# Reshaping a nanobody against the bacterio-opsin activator

The surface that this nanobody covered on the bacterio-opsin activator lay near the N-terminus of the modelled chain, a helical stretch flanked by loops. Several acidic side chains and an arginine sat there among hydrophobic patches and exposed backbone. All structures and outcomes here are a model's predictions, plausible but untested by experiment.

Target sequence: MTRVCLLGDPDVELSYELLSRETARDALATYEIEEPFENSVAVDTVSLGAAVSLLNDLDWYLVRFVEEALVLEPSVAADEWLSRDLAREVRDGDVPPEETDQRLKLFGLVDGRPVEPLFVRRRQGETPEYDLRDVEETVTVRVSESEFSG

Starting nanobody: QVQLVESGGGLAQAGGSLRLSCAASGRTFTTKTMAWFRQPPGKEREFVAAGIFKYGILYYADSVKGRFTISRDNAKNTVYLQMNSLKPEDTAVYYCAASRTLALTIPENYDYWGQGTQVTVSS

In silico complex, binder last:
């Protein structure tokens, strides 16, 4: 199973905004919707391909209501998310799964929400942790080269 | 736990109407979605309608849009399915279902089920 998680912009209620609109509701109609982070929507898809396709179907809504779109693909990383861009690159065969672990976007989890991202390059053999302040935990997102350099 | 009991099924003529009721009891505050499913003779269970009543969001199968309405009476913890312009193909056992998550069309995403009520629509 590949999980898609959408973090809503702070000024909207994401579940309401997506489900009140016919096109987004139809795209999500076959999923069980969970809310693992504050103001989030998460679903489990059958594959990385299905996850990327779902994100493409929701693109209009992602631009308007979603702060972060994340993909958890266990065959790439069991406990680190992929950015939407990196998930697409892996699906397309542009980046091998084993070459995804160097460029990271770290969030601190505060009151159930990933916030204040840092871009960090992984040093060999290390698990970087969020270090700007005390947080409940670190949420690690692997990102594309362009996201990291940009 | 949540218990669901359907009522209101029976015989109708094509073009007629029926209203199904689903009385909910127990820990009903834990449910986020209420829905109706149906199982036609010899076929698999299929989605009819769902409501996320907290948001006023109602979702219908294409085959029943414009003819069926899902609604809720909060005071009675009861969900209704108003079925108008009935057709013979609406003949089925109708089930009420509830989910602890924001589920819509997939029966496996629903945690609680009623026992069903038979609806038969004759030509």
């Amino acid at each position: 199973m590949t999980r898609v998680c959408l973090l809503g912009d702070p000024d909207v209620e994401l579940s309401y905004e997506l489900l009140s609109r016919e096109t987004a509701r139809d795209a999500l109609a076959t999923y069980e919707i969970e809310e693992p982070f504050e103001n989030s929507v998460a679903v489990d898809t059958v594959s990385l391909g299905a996850a990327v396709s779902l994100l493409n179907d929701l693109d209009w809504y992602l631009v308007r209501f979603v702060e972060e779109a994340l993909v958890l693909e266990p065959s790439v990383a069991a406990d680190e998310w992929l950015s939407r861009d990196l998930a697409r690159e892996v699906r397309d065969g542009d980046v091998p799964p084993e070459e995804t672990d160097q460029r990271l976007k770290l969030f601190g989890l505060v009151d159930g929400r990933p916030v204040e991202p840092l871009f960090v390059r992984r040093r060999q053999g290390e698990t970087p942790e969020y270090d700007l302040r005390d947080v409940e935990e670190t949420v690690t997102v692997r990102v594309s080269e362009s996201e990291f350099s940009g | 736990q949540v218990q669901l009991v359907e009522s209101g099924g029976g015989l109708a003529q094509a073009g007629g109407s029926l209203r199904l009721s689903c009385a909910a009891s127990g820990r009903t505050f834990t449910t986020k979605t209420m829905a109706w499913f149906r199982q036609p003779p010899g076929k698999e269970r299929e989605f009819v309608a769902a409501g996320i009543f907290k948001y006023g969001i109602l979702y219908y199968a294409d085959s029943v849009k414009g003819r069926f309405t899902i609604s809720r009476d909060n005071a009675k913890n009861t969900v209704y399915l108003q079925m108008n312009s009935l057709k013979p193909e609406d003949t089925a056992v109708y089930y009420c279902a509830a989910s602890r998550t924001l589920a819509l069309t997939i029966p496996e995403n629903y945690d609680y089920w009623g026992q069903g009520t038979q609806v038969t629509v004759s030509s």

Numbering is sequential along each chain and follows no antibody scheme. Each candidate was built on the template, the best design up to that point, and compared with it.

## Lysine 32 to histidine

With lysine 32 changed to histidine in CDR1, predicted affinity fell. The lysine had formed a salt bridge with the target's Glu35. A shorter, mostly neutral histidine would struggle to replace it, though the model offered no reliable pose to confirm this. The starting design remained the template.

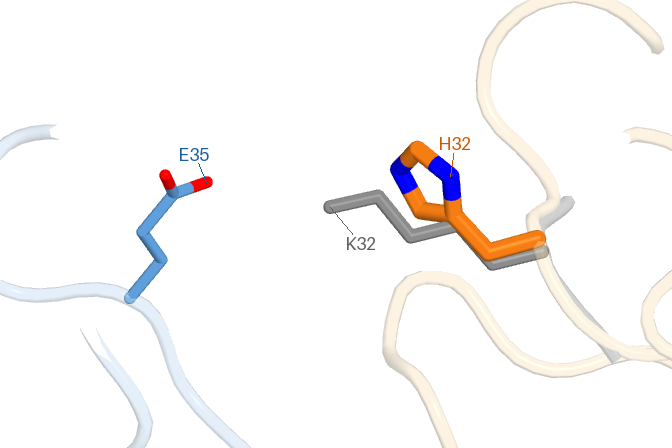
Lysine 32 to histidine near the target's Glu35, with the old side chain gray, the new one orange and target residues blue. The close-ups each come from a single predicted structure, whose polar contacts are dashed; the text counts only contacts that most of the models share.

## Tyrosine 55 to arginine and tyrosine 59 to phenylalanine

Under two CDR2 substitutions, tyrosine 55 to arginine and tyrosine 59 to phenylalanine, predicted affinity went down sharply. Tyr55 had hydrogen-bonded to the target's Glu13 and rested against Glu13, Ser15 and Tyr16. Tyr59 had lain across the target's Arg25, Asp26 and Ala29, hydrogen-bonding to Asp26. Both hydroxyls were removed, but the candidate could not be placed with confidence, and neither substitution could be singled out. Neither was kept.

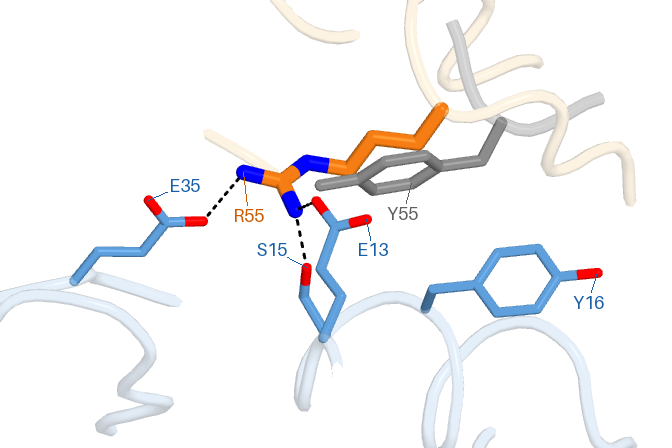
Tyrosine 55 to arginine, with the target's Glu13, Ser15, Tyr16 and Glu35.

## Tyrosine 59 to histidine

Once tyrosine 59 became histidine, the modelled interaction was greatly strengthened. The smaller ring gave up the target's Asp26 and Ala29 but stayed against Arg25, now with a hydrogen bond. The binder's framework Lys65 also gained a salt bridge to the target's Glu22. I suspect that a compact ring able to accept a hydrogen bond suited the arginine and let this side of the nanobody settle differently. This became the template.

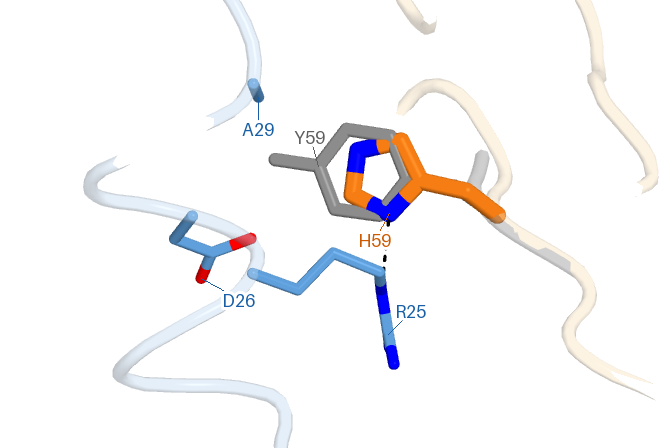
Tyrosine 59 to histidine, with the target's Arg25, Asp26 and Ala29.

## Leucine 102 to glutamate

The computed effect of leucine 102 to glutamate, in CDR3, was strongly unfavorable. The leucine had nestled against the target's Leu19 and Ile33, whereas glutamate retained only Leu19, and the binder's Lys32 lost its salt bridge to Glu35. A carboxylate was probably costly to bury in this hydrophobic patch. The template was unchanged.

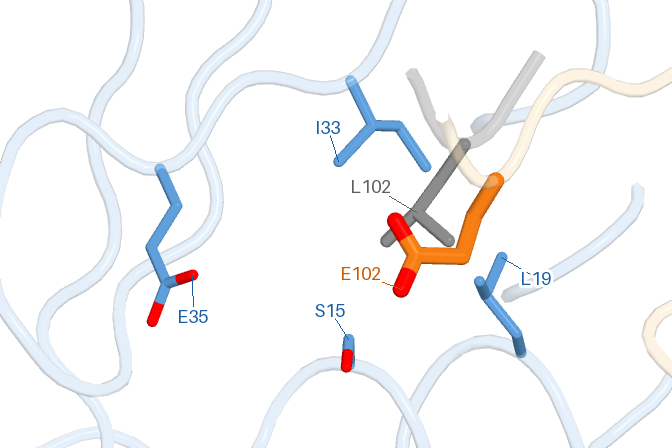
Leucine 102 to glutamate, with the target's Ser15, Leu19, Ile33 and Glu35.

## Isoleucine 57 to leucine and leucine 104 to proline

Isoleucine 57 to leucine in CDR2, with leucine 104 to proline in CDR3, amounted to a large downgrade in predicted binding. Ile57 had touched the target's Leu19 and Ser20, and Leu104 its Arg25 and Ala29. Altered branching at the first site, or lost reach and a constrained backbone at the second, might have been responsible, but no dependable pose emerged. The pair was dropped.

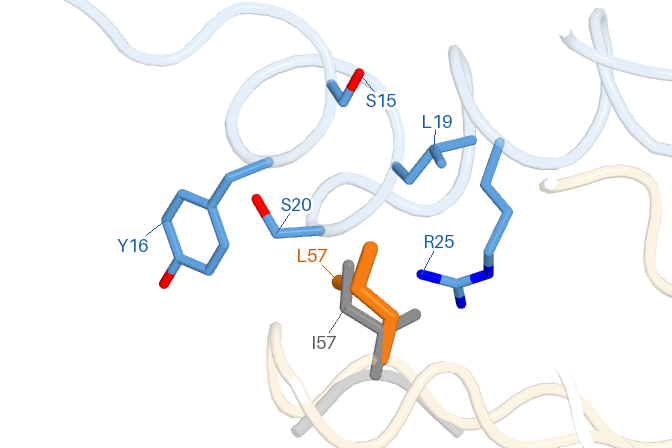
Isoleucine 57 to leucine, laid onto the template's pose, with the target's Ser15, Tyr16, Leu19, Ser20 and Arg25.

## Tyrosine 55 to lysine and asparagine 109 to aspartate

For the candidate combining tyrosine 55 to lysine with asparagine 109 to aspartate, predicted affinity fell steeply. Lysine removed the ring that had lain on the target's Glu13, Ser15 and Tyr16. In CDR3, aspartate put a negative charge where asparagine had touched the target's Glu32. Either could have hurt, and the binding mode was uncertain. The template stood.

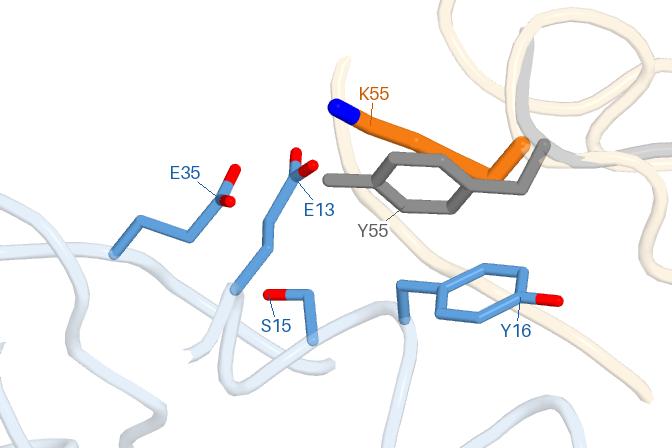
Tyrosine 55 to lysine, laid onto the template's pose, with the target's Glu13, Ser15, Tyr16 and Glu35.

## Leucine 102 to tryptophan and leucine 104 to histidine

Under leucine 102 to tryptophan and leucine 104 to histidine, expected affinity dropped a long way. The leucines had fitted against the target's Leu19 and Ile33, and Arg25 and Ala29, respectively. Rigid rings may have been too bulky or the wrong shape there, although without a trustworthy pose that remained a guess. Both leucines were retained.

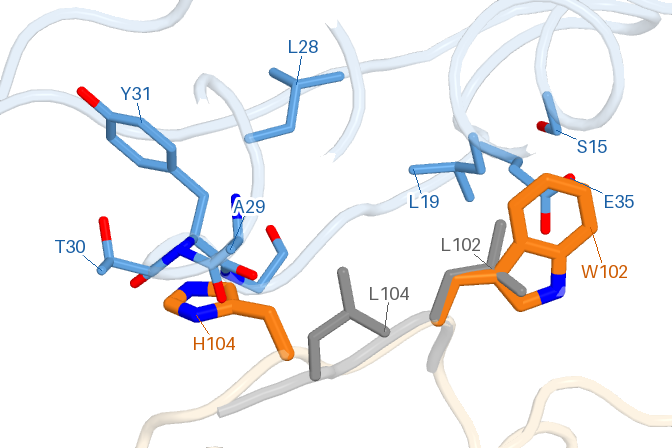
Leucine 102 to tryptophan and leucine 104 to histidine, laid onto the template's pose, with target residues including Leu19, Ala29, Tyr31 and Glu35.

## Asparagine 109 to phenylalanine

Once asparagine 109 became phenylalanine, the predicted interaction was strengthened. Asparagine had touched only the target's Glu32, while the new ring reached Tyr31 as well. It probably buried more of that loop's surface without setting a charge against the glutamate. This candidate took over as the template.

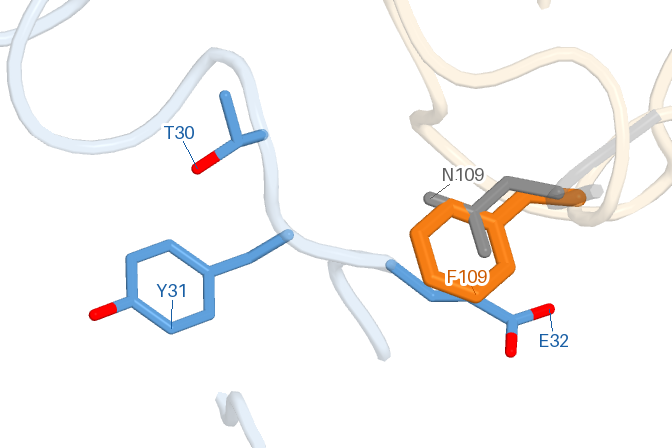
Asparagine 109 to phenylalanine, with the target's Thr30, Tyr31 and Glu32.

## Threonine 105 to serine

The modelled effect of threonine 105 to serine, in CDR3, was markedly unfavorable. Threonine had held the backbone of the target's Ala29 through both its side chain and its main chain. Serine kept the side-chain hydrogen bond but lost the main-chain one, suggesting that threonine's methyl group helped hold the loop in register. Threonine stayed.

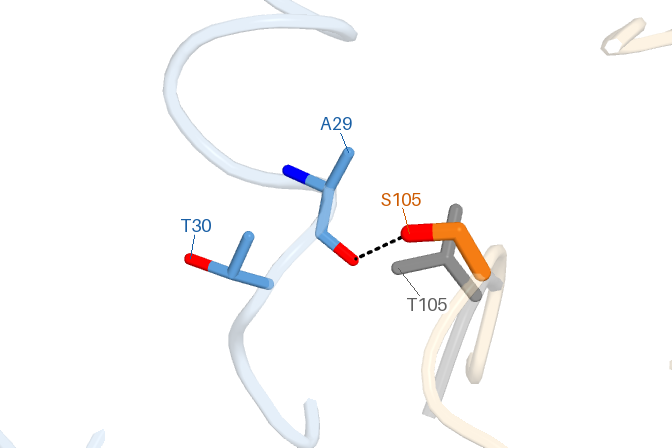
Threonine 105 to serine, with the target's Ala29 and Thr30.

## Histidine 59 to arginine

Histidine 59 to arginine was a major downgrade in computed binding. Histidine had leaned on the target's Arg25 and hydrogen-bonded to it. Arginine cannot accept such a bond and would bring like charges together, a plausible explanation that the unresolved pose could not confirm. The template kept its histidine.

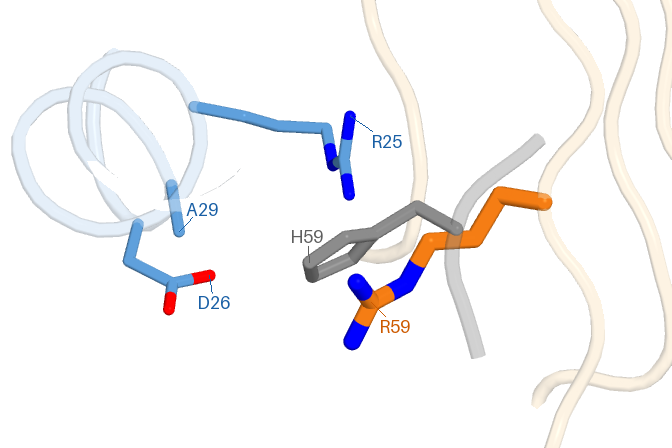
Histidine 59 to arginine, with the target's Arg25, Asp26 and Ala29.

## Isoleucine 106 to leucine

For isoleucine 106 to leucine, in CDR3, predicted affinity stayed about level. Both isomers rested on the target's Thr30, so this contact seemed fairly indifferent to branching. The substitution was not carried forward.

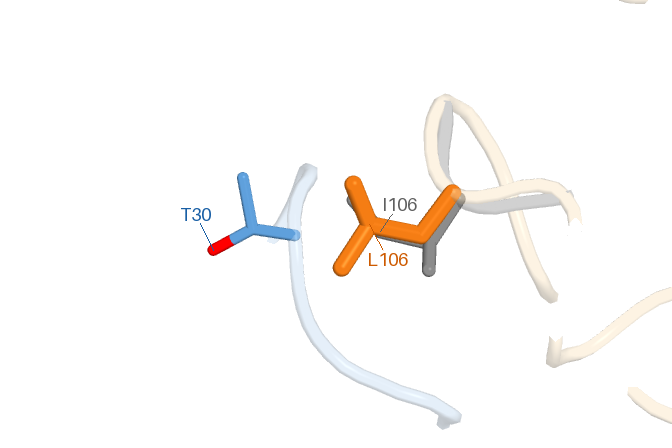
Isoleucine 106 to leucine, with the target's Thr30.

## Tyrosine 55 to arginine and threonine 105 to valine

Under tyrosine 55 to arginine with threonine 105 to valine, modelled affinity went down heavily. Arginine again replaced the ring beside the target's Glu13, Ser15 and Tyr16, while valine kept threonine's shape but lacked the hydroxyl that had bonded to the target's Ala29. The model found no convincing placement, and the two effects could not be separated. The template did not change.

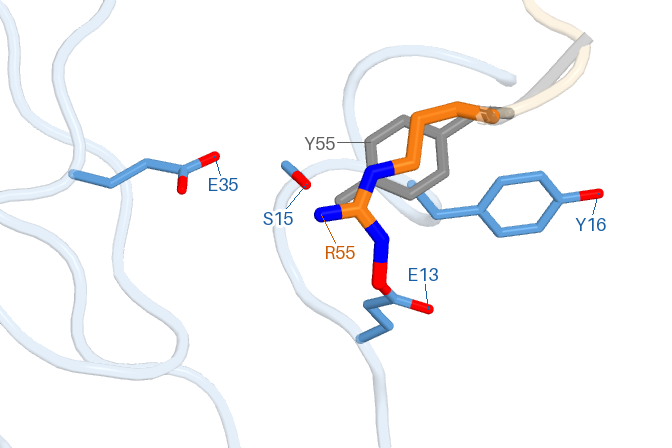
Tyrosine 55 to arginine, with the target's Glu13, Ser15, Tyr16 and Glu35.

## Leucine 104 to valine

Once leucine 104 was shortened to valine, the predicted interaction was badly undermined. Valine still touched the target's Ala29 but no longer reached Arg25. The binder's Leu102 lost its main-chain hydrogen bond to Ile33 and its contact with Glu35, and Lys32 lost its salt bridge. A new hydrogen bond from Tyr55 to the target's Ser15 did not compensate. Leucine's length apparently helped seat the neighboring loop, and it was kept.

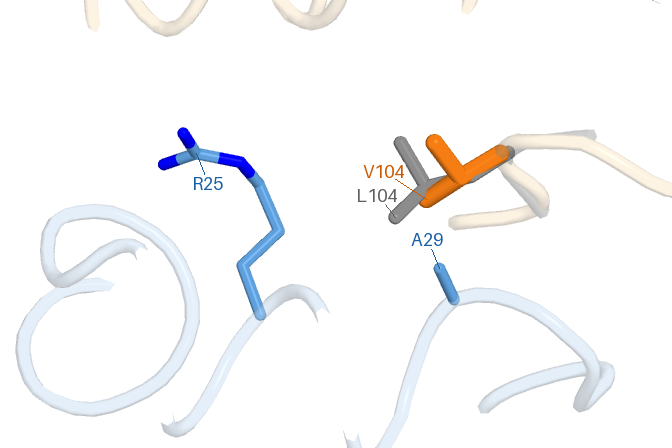
Leucine 104 to valine, with the target's Arg25 and Ala29.

## Leucine 104 to glutamate

The predicted effect of leucine 104 to glutamate was severely unfavorable. A carboxylate might in principle have paired with the target's Arg25, but no credible complex was obtained. Together with valine, this suggested that the site beside Arg25 and Ala29 needed nonpolar character as well as reach. The candidate was set aside.

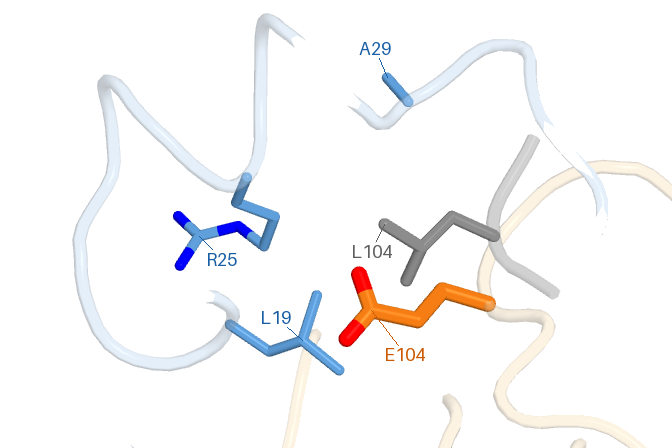
Leucine 104 to glutamate, with the target's Leu19, Arg25 and Ala29.

## Alanine 103 to threonine and isoleucine 106 to proline

Alanine 103 to threonine with isoleucine 106 to proline, both in CDR3, was an upgrade in predicted binding. Alanine had only grazed the target's Tyr31, whereas threonine hydrogen-bonded to its backbone. Proline kept the contact with the target's Thr30 and may have stiffened the loop. The binder's Tyr55 gained a hydrogen bond to Ser15, while Lys32 and Leu102 both let go of Glu35, so that salt bridge was apparently dispensable here. Neither substitution was tried alone, and they entered the template together.

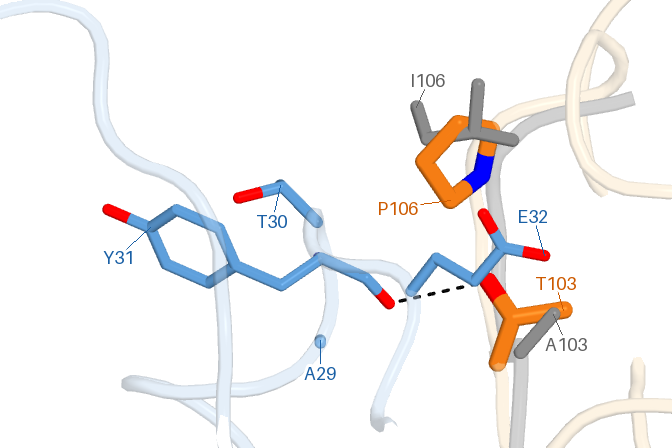
Alanine 103 to threonine and isoleucine 106 to proline, with the target's Ala29, Thr30, Tyr31 and Glu32.

## Leucine 58 to phenylalanine

With leucine 58 changed to phenylalanine in CDR2, expected binding was essentially unchanged. Either side chain only brushed the target's Arg25, probably too peripheral a contact to matter, and a new contact between the binder's Ile57 and the target's Tyr16 brought no clear benefit. Leucine was retained.

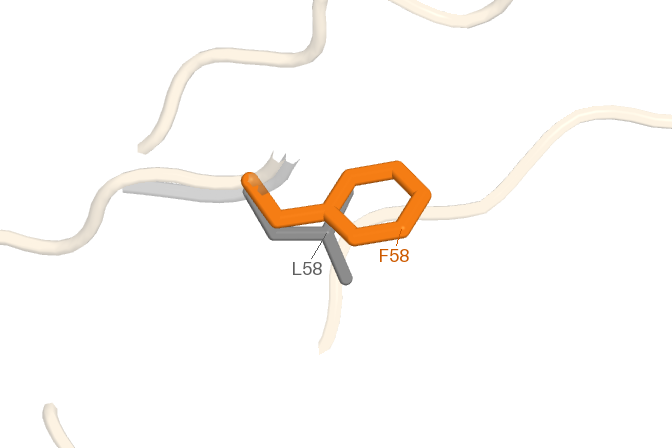
Leucine 58 to phenylalanine, with no target residue near enough to be drawn.

## The final design

The best design carried tyrosine 59 to histidine, alanine 103 to threonine, isoleucine 106 to proline and asparagine 109 to phenylalanine. It had a confidently modelled interface and was predicted to bind far better than the starting nanobody.

Final sequence: QVQLVESGGGLAQAGGSLRLSCAASGRTFTTKTMAWFRQPPGKEREFVAAGIFKYGILHYADSVKGRFTISRDNAKNTVYLQMNSLKPEDTAVYYCAASRTLTLTPPEFYDYWGQGTQVTVSS

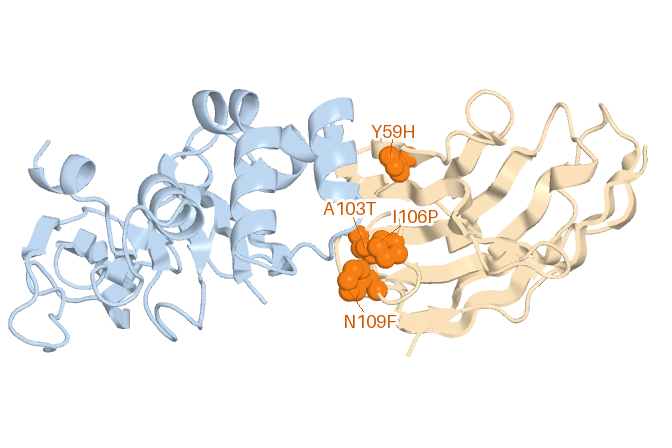
The final complex, with the target pale blue, the binder pale orange and side chains that differ from the start as orange spheres.

## What this target wants from a binder

In CDR3, the predictions favored leucine at 102 against the target's Leu19 and Ile33, leucine at 104 against Arg25 and Ala29, and threonine at 105 bonded to the Ala29 backbone. They also favored an aromatic ring at 109 over the target's Tyr31 and Glu32 and, as a pair, threonine at 103 with a nonpolar proline at 106. The binder's Thr101 hydrogen-bonded to Glu32 but was never varied.

In CDR2, they favored a compact hydrogen-bonding histidine at 59 facing the target's Arg25, accompanied by the framework salt bridge from Lys65 to Glu22. Tyr55 and Ile57 seemed worth keeping on the target's Glu13 to Ser20 stretch, though each was changed only alongside another substitution.

The predictions argued against negative charge at binder positions 102 and 104, arginine at 59, histidine at 32, and trimming the side chains at 104 or 105. Despite the charges on this surface, no candidate that introduced a charged side chain improved predicted binding. Close nonpolar fit and hydrogen bonds, particularly to the target's exposed backbone, appeared to serve it better.